# Reshaping a nanobody against a TipAS domain

The target was a TipAS antibiotic-recognition domain-containing protein from Eubacteriales, and the binder a 115-residue nanobody. All structures and binding outcomes here were computed, not measured.

Target sequence: MKGIVEQTELLTKHLTADLSRDTASPEVQEAVSNLIAFCEENNKGIDMGENYWPFTAESYQSNPIYIEVNDRKYGVGASKFIGNAIKEYIDRR

Starting nanobody: QVQLQESGGGLVQAGGSLRLSCAASGSIVVVNNLTWYRQAPGKQREWVATMISERSIKYASSVEGRFTLSRDNAKNTVYLQMNSLKPEDTAVYYCNLKRFFADYWGQGTQVTVSS

Folding the sequences together gives this model.
């Protein structure tokens, strides 16, 4: 049985499997939607506020520590790719 | 893995002040949001304040001007200074840290404001 952190990492690895893809593509948007849905399910019943996802995207795009950690873990450019995918997802809602 | 411990709650008369603390077992530098929520009996947990970055803090309209959110990275601690307290502020206050796509929650600290 996988814990929340392990499942989150697996979904993130799936999202970042091919960083050459367009973040707007159906494959990337499905992957990021699954990750977001898992996160929201884990916080079920709580209104996290309207800034929750926009600032998550901003951190992945611009926070140097986020970039360093995620790029080391998922590949060069992965952090910005994740942030761009979240931003694209938010923009379509 | 981050564990959170809230403290600083208690009983205070209306108009009084309290400072809540949220101590983390790990670094709080690698988080998206540092957030306080509160839950009064029989109500849904509601958002109070979020530090999005060291220079970007948002407050619920019901607490703006009265509550101040701050952090001490060296102590891995988040503070909520609550001034001009009202009976409506009575609730259990919860600290939340978001690290990537994972949220960490404390067990809560009770704040009771008597009239």
């Amino acid at each position: 049985m996988k814990g929340i952190v392990e499942q989150t990492e697996l979904l993130t690895k799936h999202l970042t499997a091919d960083l050459s893809r367009d973040t707007a593509s159906p494959e990337v948007q499905e992957a990021v939607s699954n990750l977001i849905a898992f996160c929201e399910e884990n916080n079920k019943g709580i209104d996290m506020g309207e800034n929750y996802w926009p600032f998550t995207a901003e951190s992945y795009q611009s926070n140097p520590i986020y970039i360093e950690v995620n790029d080391r873990k998922y590949g060069v450019g992965a952090s910005k790719f994740i942030g761009n995918a979240i931003k694209e997802y938010i923009d379509r809602r | 893995q981050v564990q959170l411990q809230e403290s600083g709650g208690g009983l205070v008369q209306a108009g009084g002040s309290l400072r809540l603390s949220c101590a983390a077992s790990g670094s709080i530098v690698v988080v998206n949001n540092l957030t306080w929520y509160r839950q009064a009996p029989g109500k849904q947990r509601e958002w109070v304040a979020t530090m999005i970055s060291e220079r970007s803090i948002k407050y619920a309209s019901s607490v703006e001007g009265r509550f101040t959110l701050s952090r001490d990275n060296a102590k891995n601690t988040v503070y909520l200074q609550m001034n001009s307290l009202k009976p409506e502020d009575t609730a259990v206050y919860y600290c939340n840290l978001k690290r990537f796509f994972a949220d960490y929650w404390g067990q809560g600290t009770q704040v009771t404001v008597s009239s």

Numbering is sequential along each chain, with no antibody scheme. Residues belong to the nanobody unless identified as the target's.

The starting design sat against a largely helical surface. In its third binding loop, CDR3, Phe101 reached a hydrophobic pocket formed by target Leu35, Trp53, Tyr60, Ile82 and Ile86, while Phe100 lay beside target Tyr66. Lys98 and Asp103 both hydrogen-bonded to target Tyr52. Val30 in CDR1 met target Ile65, and Ile52 in CDR2 met target Phe55. Framework residues Tyr37, Arg45 and Trp105 covered the target loop bearing Ile46 and Met48.

## CDR3 and its neighbouring loops

The first step put glycine in place of Arg99 and serine in place of Asp103. Arg99 had only grazed target Tyr66, but Asp103 had hydrogen-bonded to target Asn43 and Tyr52. As a result of these swaps, much predicted affinity was lost. No reliable binding arrangement emerged. Serine may have been too short for those bonds, or glycine may have loosened the loop.

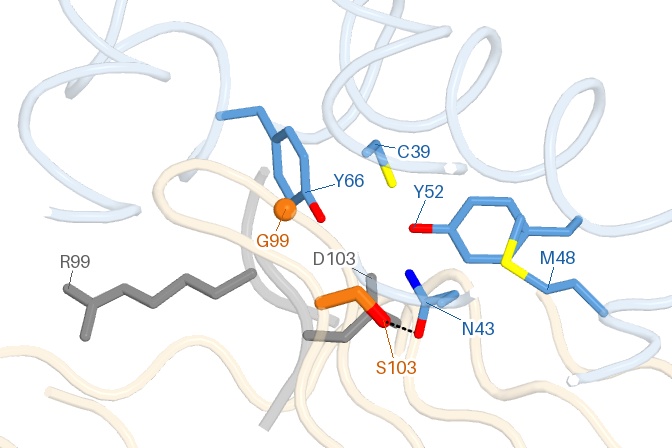
Serine in place of Asp103 and glycine in place of Arg99 near target Asn43, Tyr52 and Tyr66, with old side chains gray, new ones orange and target residues blue. Here and below, any dashes link polar atoms that lie close in one sampled model; the text counts only contacts that most of the models share.

Next came lysine in place of Asn32, which had brushed target Tyr66, and leucine in place of Phe100, which had rested against target Tyr60, Tyr66, Val69 and Asn70. Versus the starting design, this variant was predicted to bind far more weakly. It could not be placed with confidence, so either the missing ring or the added charge might have been responsible.

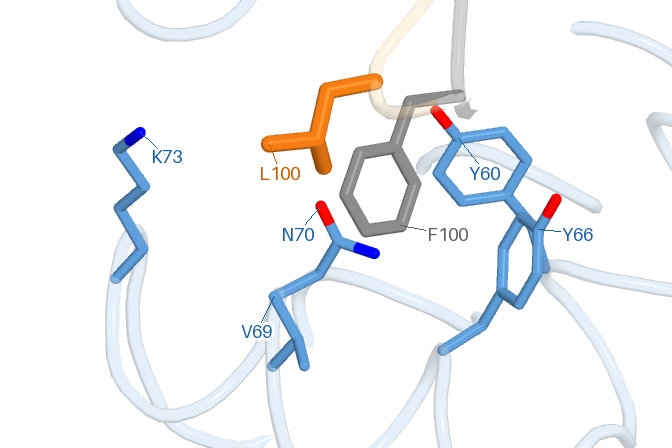
Leucine in place of Phe100 beside target Tyr60, Tyr66, Val69 and Asn70.

Tyrosine in place of Asn32, at the edge of target Tyr66, was then paired with leucine in place of Ile52, against target Phe55. The predicted outcome for engagement of the target was an improvement, and both swaps were kept. Tyr32 still only skimmed target Tyr66. Leu52 retained target Phe55, reached target Glu58 and made a backbone hydrogen bond to target Asn63. That suggested a better CDR2 fit, although neither swap was tested alone.

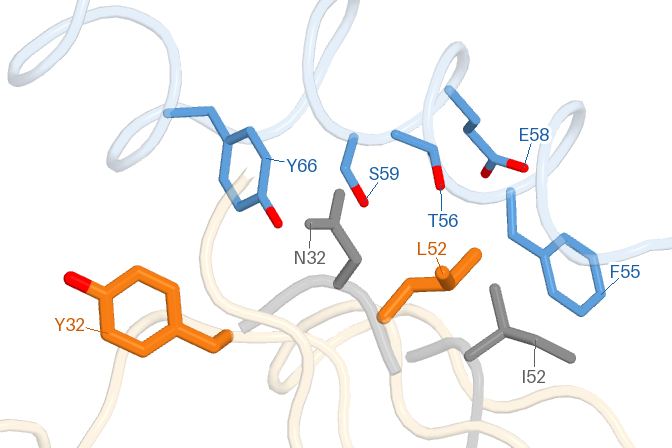
Leucine in place of Ile52 and tyrosine in place of Asn32, with target Phe55, Glu58 and Tyr66.

The following step put histidine in place of Tyr32, lysine in place of Arg99, asparagine in place of Phe100 and tryptophan in place of Phe101. The first two had contributed little contact, whereas the phenylalanines had occupied the target's Tyr66 surface and pocket. The predicted call was sharply reduced binding, with no dependable complex. A small polar residue at 100 and a bulkier ring at 101 plausibly disrupted hydrophobic packing.

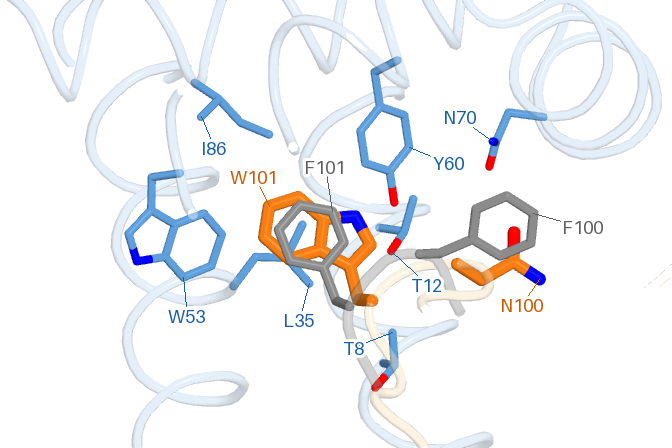
Tryptophan in place of Phe101 and asparagine in place of Phe100, with target Leu35, Trp53, Tyr60 and Asn70.

Leucine then went in place of Ala102, which had made no lasting contact. The variant's modelled affinity was higher than that of the best design so far, and the swap was carried forward. Leu102 met Val5 and Thr8 on the target's N-terminal helix, and Trp105 picked up target Ile46. The longer side chain probably buried surface that alanine could not reach.

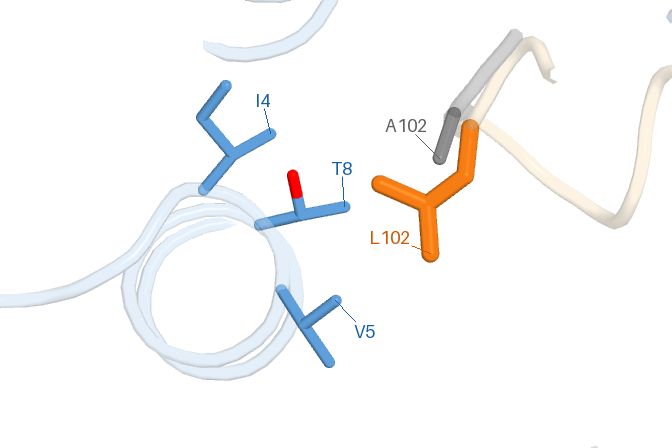
Leucine in place of Ala102 beside target Ile4, Val5 and Thr8.

## The surface around target Tyr66

One step combined asparagine in place of Tyr32, asparagine in place of Ser53, arginine in place of Lys58 and tyrosine in place of Phe100. Tyr32 had by now touched target Ile65, Lys58 target Phe55, and Phe100 the surface around target Tyr66; Ser53 had lacked a regular partner. Incorporating all four left predicted affinity about the same, and none was kept. Arg58 formed a salt bridge with target Glu58, Asn32 lost target Ile65, and Tyr100 preserved the old contacts. Gains and losses may have cancelled.

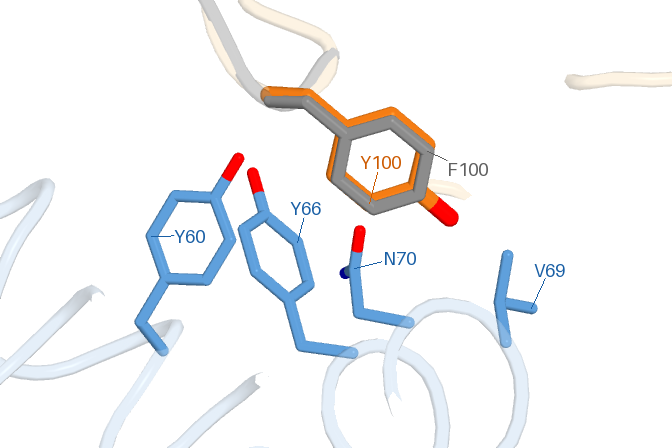
Tyrosine in place of Phe100 in the combined variant, with target Tyr60, Tyr66, Val69 and Asn70.

Tyrosine in place of Phe100 was then tried alone on that surface. Predicted affinity was essentially neither gained nor lost, so phenylalanine stayed. Tyr100 kept the backbone hydrogen bond to target Tyr66 but lost target Asn70, and Trp105 lost target Ile46. The site apparently tolerated the hydroxyl without rewarding it.

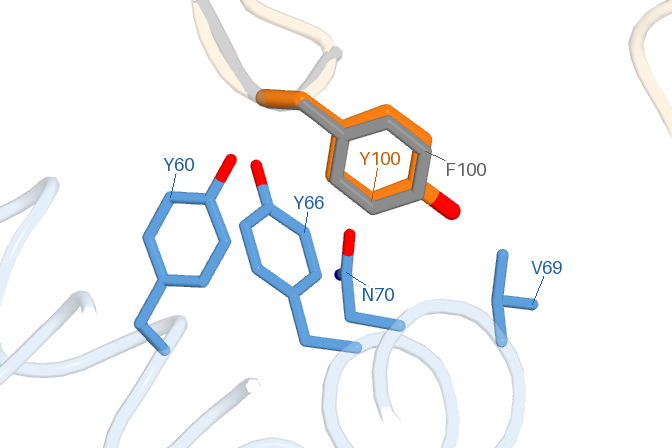
Tyrosine alone in place of Phe100, with target Tyr60, Tyr66, Val69 and Asn70.

## Target Tyr52 and the adjoining pocket

Phenylalanine went in place of Lys98, which had touched target Thr56 and hydrogen-bonded to target Tyr52, with a backbone bond to target Tyr66. Versus the best design so far, the variant was expected to bind far more weakly. The ring still met target Tyr52 and Thr56, but both bonds vanished, as did those from Phe100 to target Tyr66 and Trp105 to target Asn43. Packing alone seemed unable to replace this polar network.

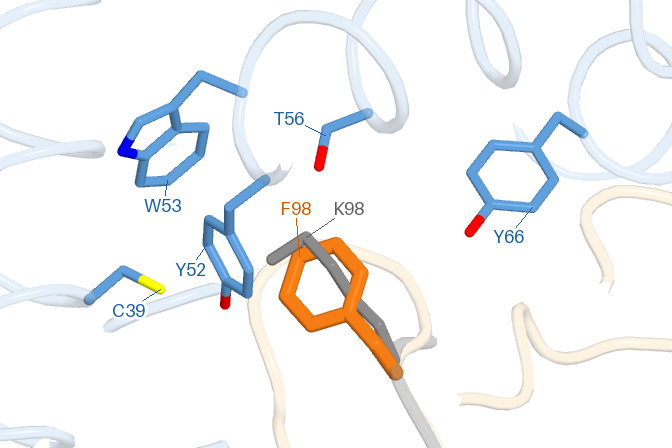
Phenylalanine in place of Lys98 near target Tyr52, Thr56 and Tyr66.

Next, isoleucine went in place of Phe101, the pocket's occupant. The computed outcome for target engagement was a large loss. Ile101 contacted target Leu35, Cys39 and Trp53 but missed target Tyr60, Ile82 and Ile86. Phe100 also lost target Tyr60, while Trp47 and Thr50 lost target Phe55. A short side chain branched near the backbone probably filled the pocket poorly.

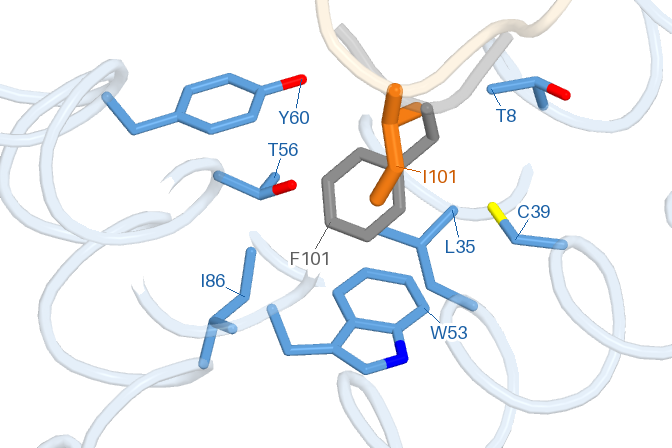
Isoleucine in place of Phe101 among target Leu35, Cys39, Trp53, Tyr60 and Ile86.

Arginine was also tried in place of Phe101, in the same pocket. The prediction was greatly reduced binding. No trustworthy placement was found, consistent with the cost of burying a charge among hydrophobic side chains.

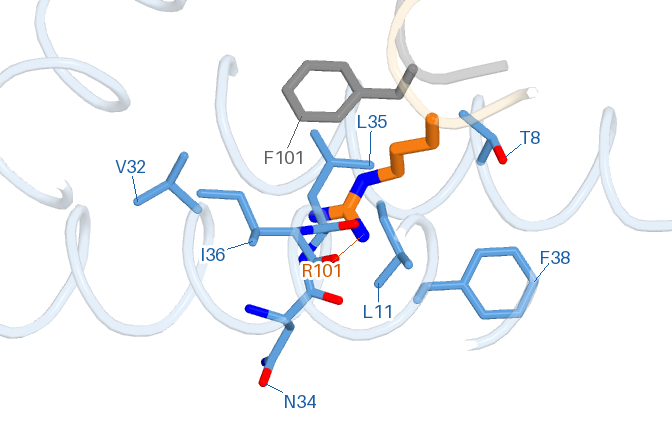
Arginine in place of Phe101, overlaid on the earlier design's pose, near target Leu11, Leu35 and Ile36.

Another step put phenylalanine in place of each of Tyr32, Asn33 and Leu52, and asparagine in place of Asp103. Tyr32 had touched target Ile65, Asn33 had grazed target Ser59 and Tyr66, Leu52 had met target Phe55, and Asp103 had bonded to target Asn43 and Tyr52. Modelled affinity was lower than that of the best design so far. Phe33 and Phe52 both found contacts around target Phe55, but Phe32 had no stable partner, Asn103 made neither hydrogen bond, and Tyr37 lost its bond to the backbone of target Met48. The added packing apparently did not compensate.

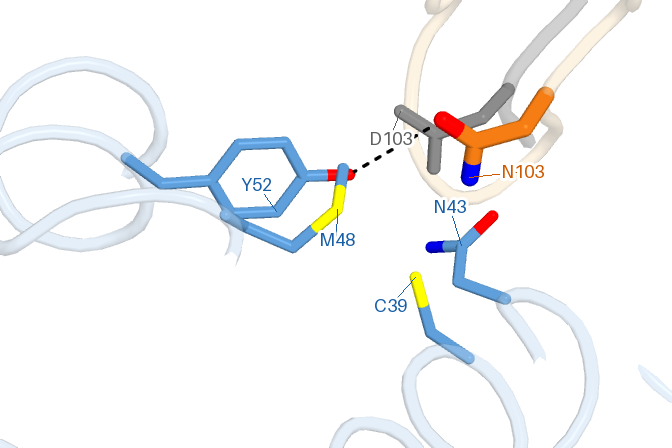
Asparagine in place of Asp103 near target Asn43, Met48 and Tyr52.

Glycine in place of Asp103 then changed only that partner of target Asn43 and Tyr52. Incorporating it reduced predicted affinity severely. Gly103 scarcely reached target Tyr52, and Lys98 traded its original bond to that residue for bonds to its backbone and to target Thr56. Together with the serine and asparagine variants, this suggested that the carboxylate organised the polar network.

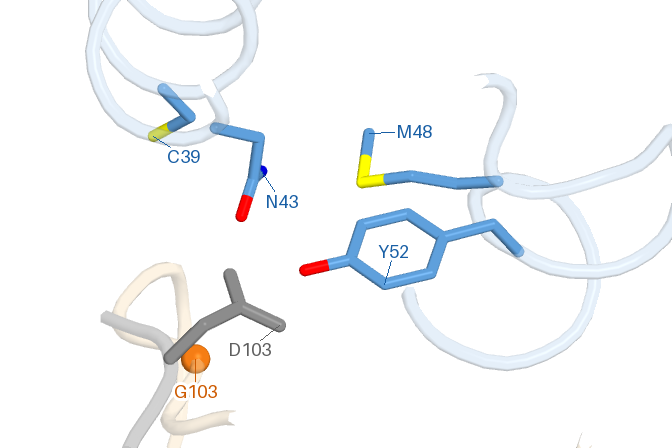
Glycine in place of Asp103 near target Asn43, Met48 and Tyr52.

## Across the three binding loops

The next step put proline in place of Asn33, asparagine in place of Ser56, tyrosine in place of Phe100 and methionine in place of Phe101. Asn33 had lightly touched target Ser59 and Tyr66, and Ser56 target Glu58; the phenylalanines had held the target's Tyr66 surface and pocket. As a result, predicted affinity was gained, and all four swaps were carried forward.

Pro33 rested on target Tyr66, Asn56 hydrogen-bonded to target Glu58, and Val31 reached target Ile65. Tyr100 kept target Tyr66 and Val69. Met101 nestled among target Leu35, Ile36, Trp53 and Tyr60, with a backbone hydrogen bond to the last. Flexible, unbranched and uncharged, methionine may have fitted where isoleucine and arginine had not, but the gain could be credited only to the combination.

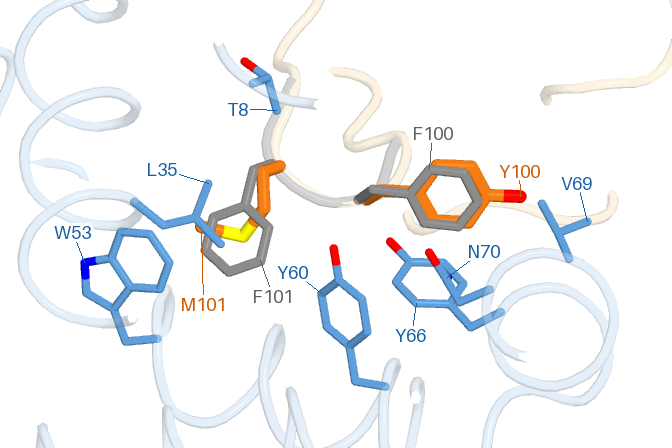
Methionine in place of Phe101 and tyrosine in place of Phe100, with target Leu35, Trp53, Tyr60 and Tyr66.

Histidine followed in place of Tyr100, which had lain against target Tyr66 and Val69, with phenylalanine in place of Leu102, against target Val5 and Thr8. This variant and the best design so far were predicted to bind about equally, and neither swap was kept. Those contacts survived and His100 added a hydrogen bond to target Asn70, while Trp105 lost its bond to target Asn43. Both positions seemed to allow some latitude.

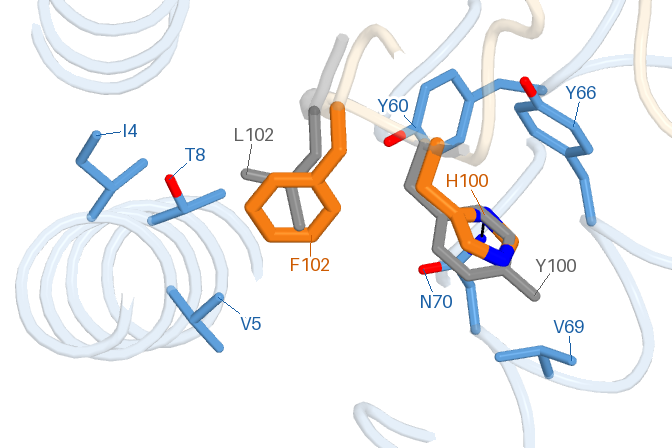
Histidine in place of Tyr100 and phenylalanine in place of Leu102, with target Val5, Thr8, Tyr66 and Asn70.

Then came isoleucine in place of Val31, valine in place of Pro33, phenylalanine in place of Leu52 and arginine in place of Lys98. The old residues had contacted target Ile65, Tyr66, Phe55 and Tyr52, respectively. The predicted outcome was a large loss of engagement. Ile31 and Val33 held no contacts, and Arg98 hydrogen-bonded to target Thr56 instead of target Tyr52. As in the earlier Phe52 variant, Trp47 and Thr50 lost target Phe55, hinting at crowding. Any of these changes could have contributed.

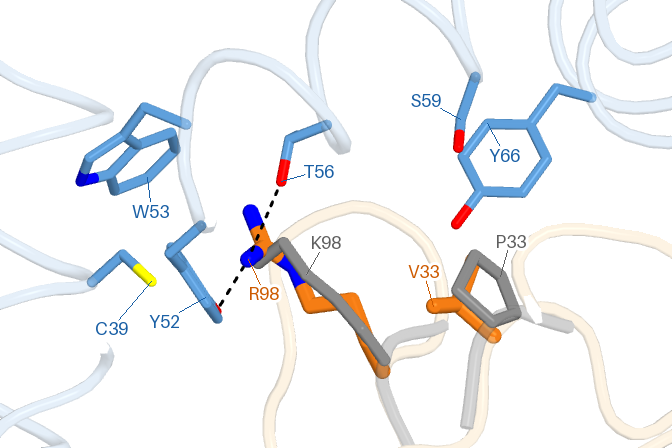
Arginine in place of Lys98 and valine in place of Pro33, with target Tyr52, Thr56 and Tyr66.

Asparagine went in place of Thr50, which had touched target Phe55, and leucine in place of Arg99, which had brushed target Tyr66. The predicted call was reduced binding. Asn50 still met target Phe55, but Trp47 no longer did, and Leu99 found no partner. Pro33 lost target Tyr66 and Tyr37 its bond to target Met48, while Gln44 and Arg45 gained bonds to the target's backbone. The nanobody may have shifted, though the contacts did not reveal why.

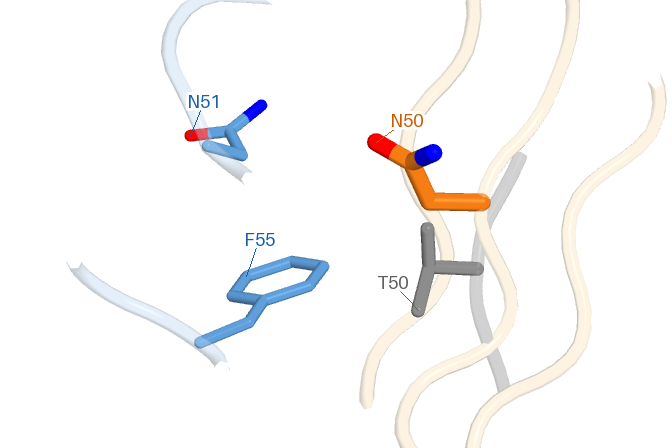
Asparagine in place of Thr50 near target Asn51 and Phe55.

## The whole interface

The overall best design carried Tyr32, Pro33, Leu52, Asn56, Tyr100, Met101 and Leu102. It was predicted to bind far better than the start, with a confidently modelled interface.

Final nanobody: QVQLQESGGGLVQAGGSLRLSCAASGSIVVVYPLTWYRQAPGKQREWVATMLSERNIKYASSVEGRFTLSRDNAKNTVYLQMNSLKPEDTAVYYCNLKRYMLDYWGQGTQVTVSS

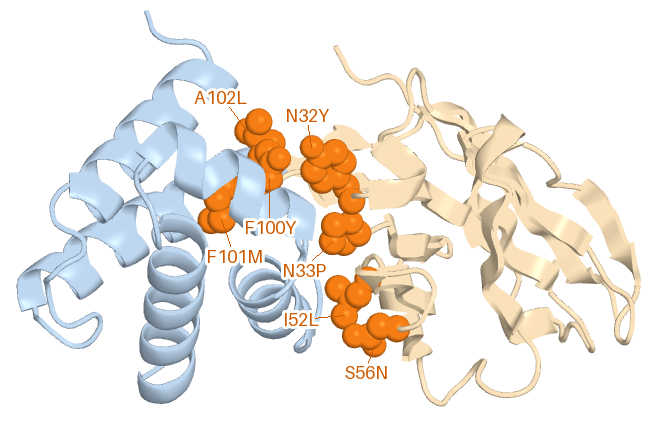
The final complex, with the target pale blue, the nanobody pale orange and side chains that differ from the start as orange spheres.

The predictions favored a CDR3 that combined polar anchors with hydrophobic packing: lysine at 98 for target Tyr52, aspartate at 103 for target Asn43 and Tyr52, and phenylalanine or methionine at 101 for the pocket. They also favored an aromatic ring at 100 beside target Tyr66, and a sizeable hydrophobic residue such as leucine at 102 for target Val5 and Thr8. Around this core, Tyr32, Pro33, Leu52 and Asn56 were favored as parts of combinations.

Lower predicted affinity followed isoleucine or arginine at 101, and accompanied every replacement of Lys98 or Asp103 and every nonaromatic residue tried at 100. The models argued against those changes, and against trading established contacts with target Phe55 and Met48 for new ones elsewhere.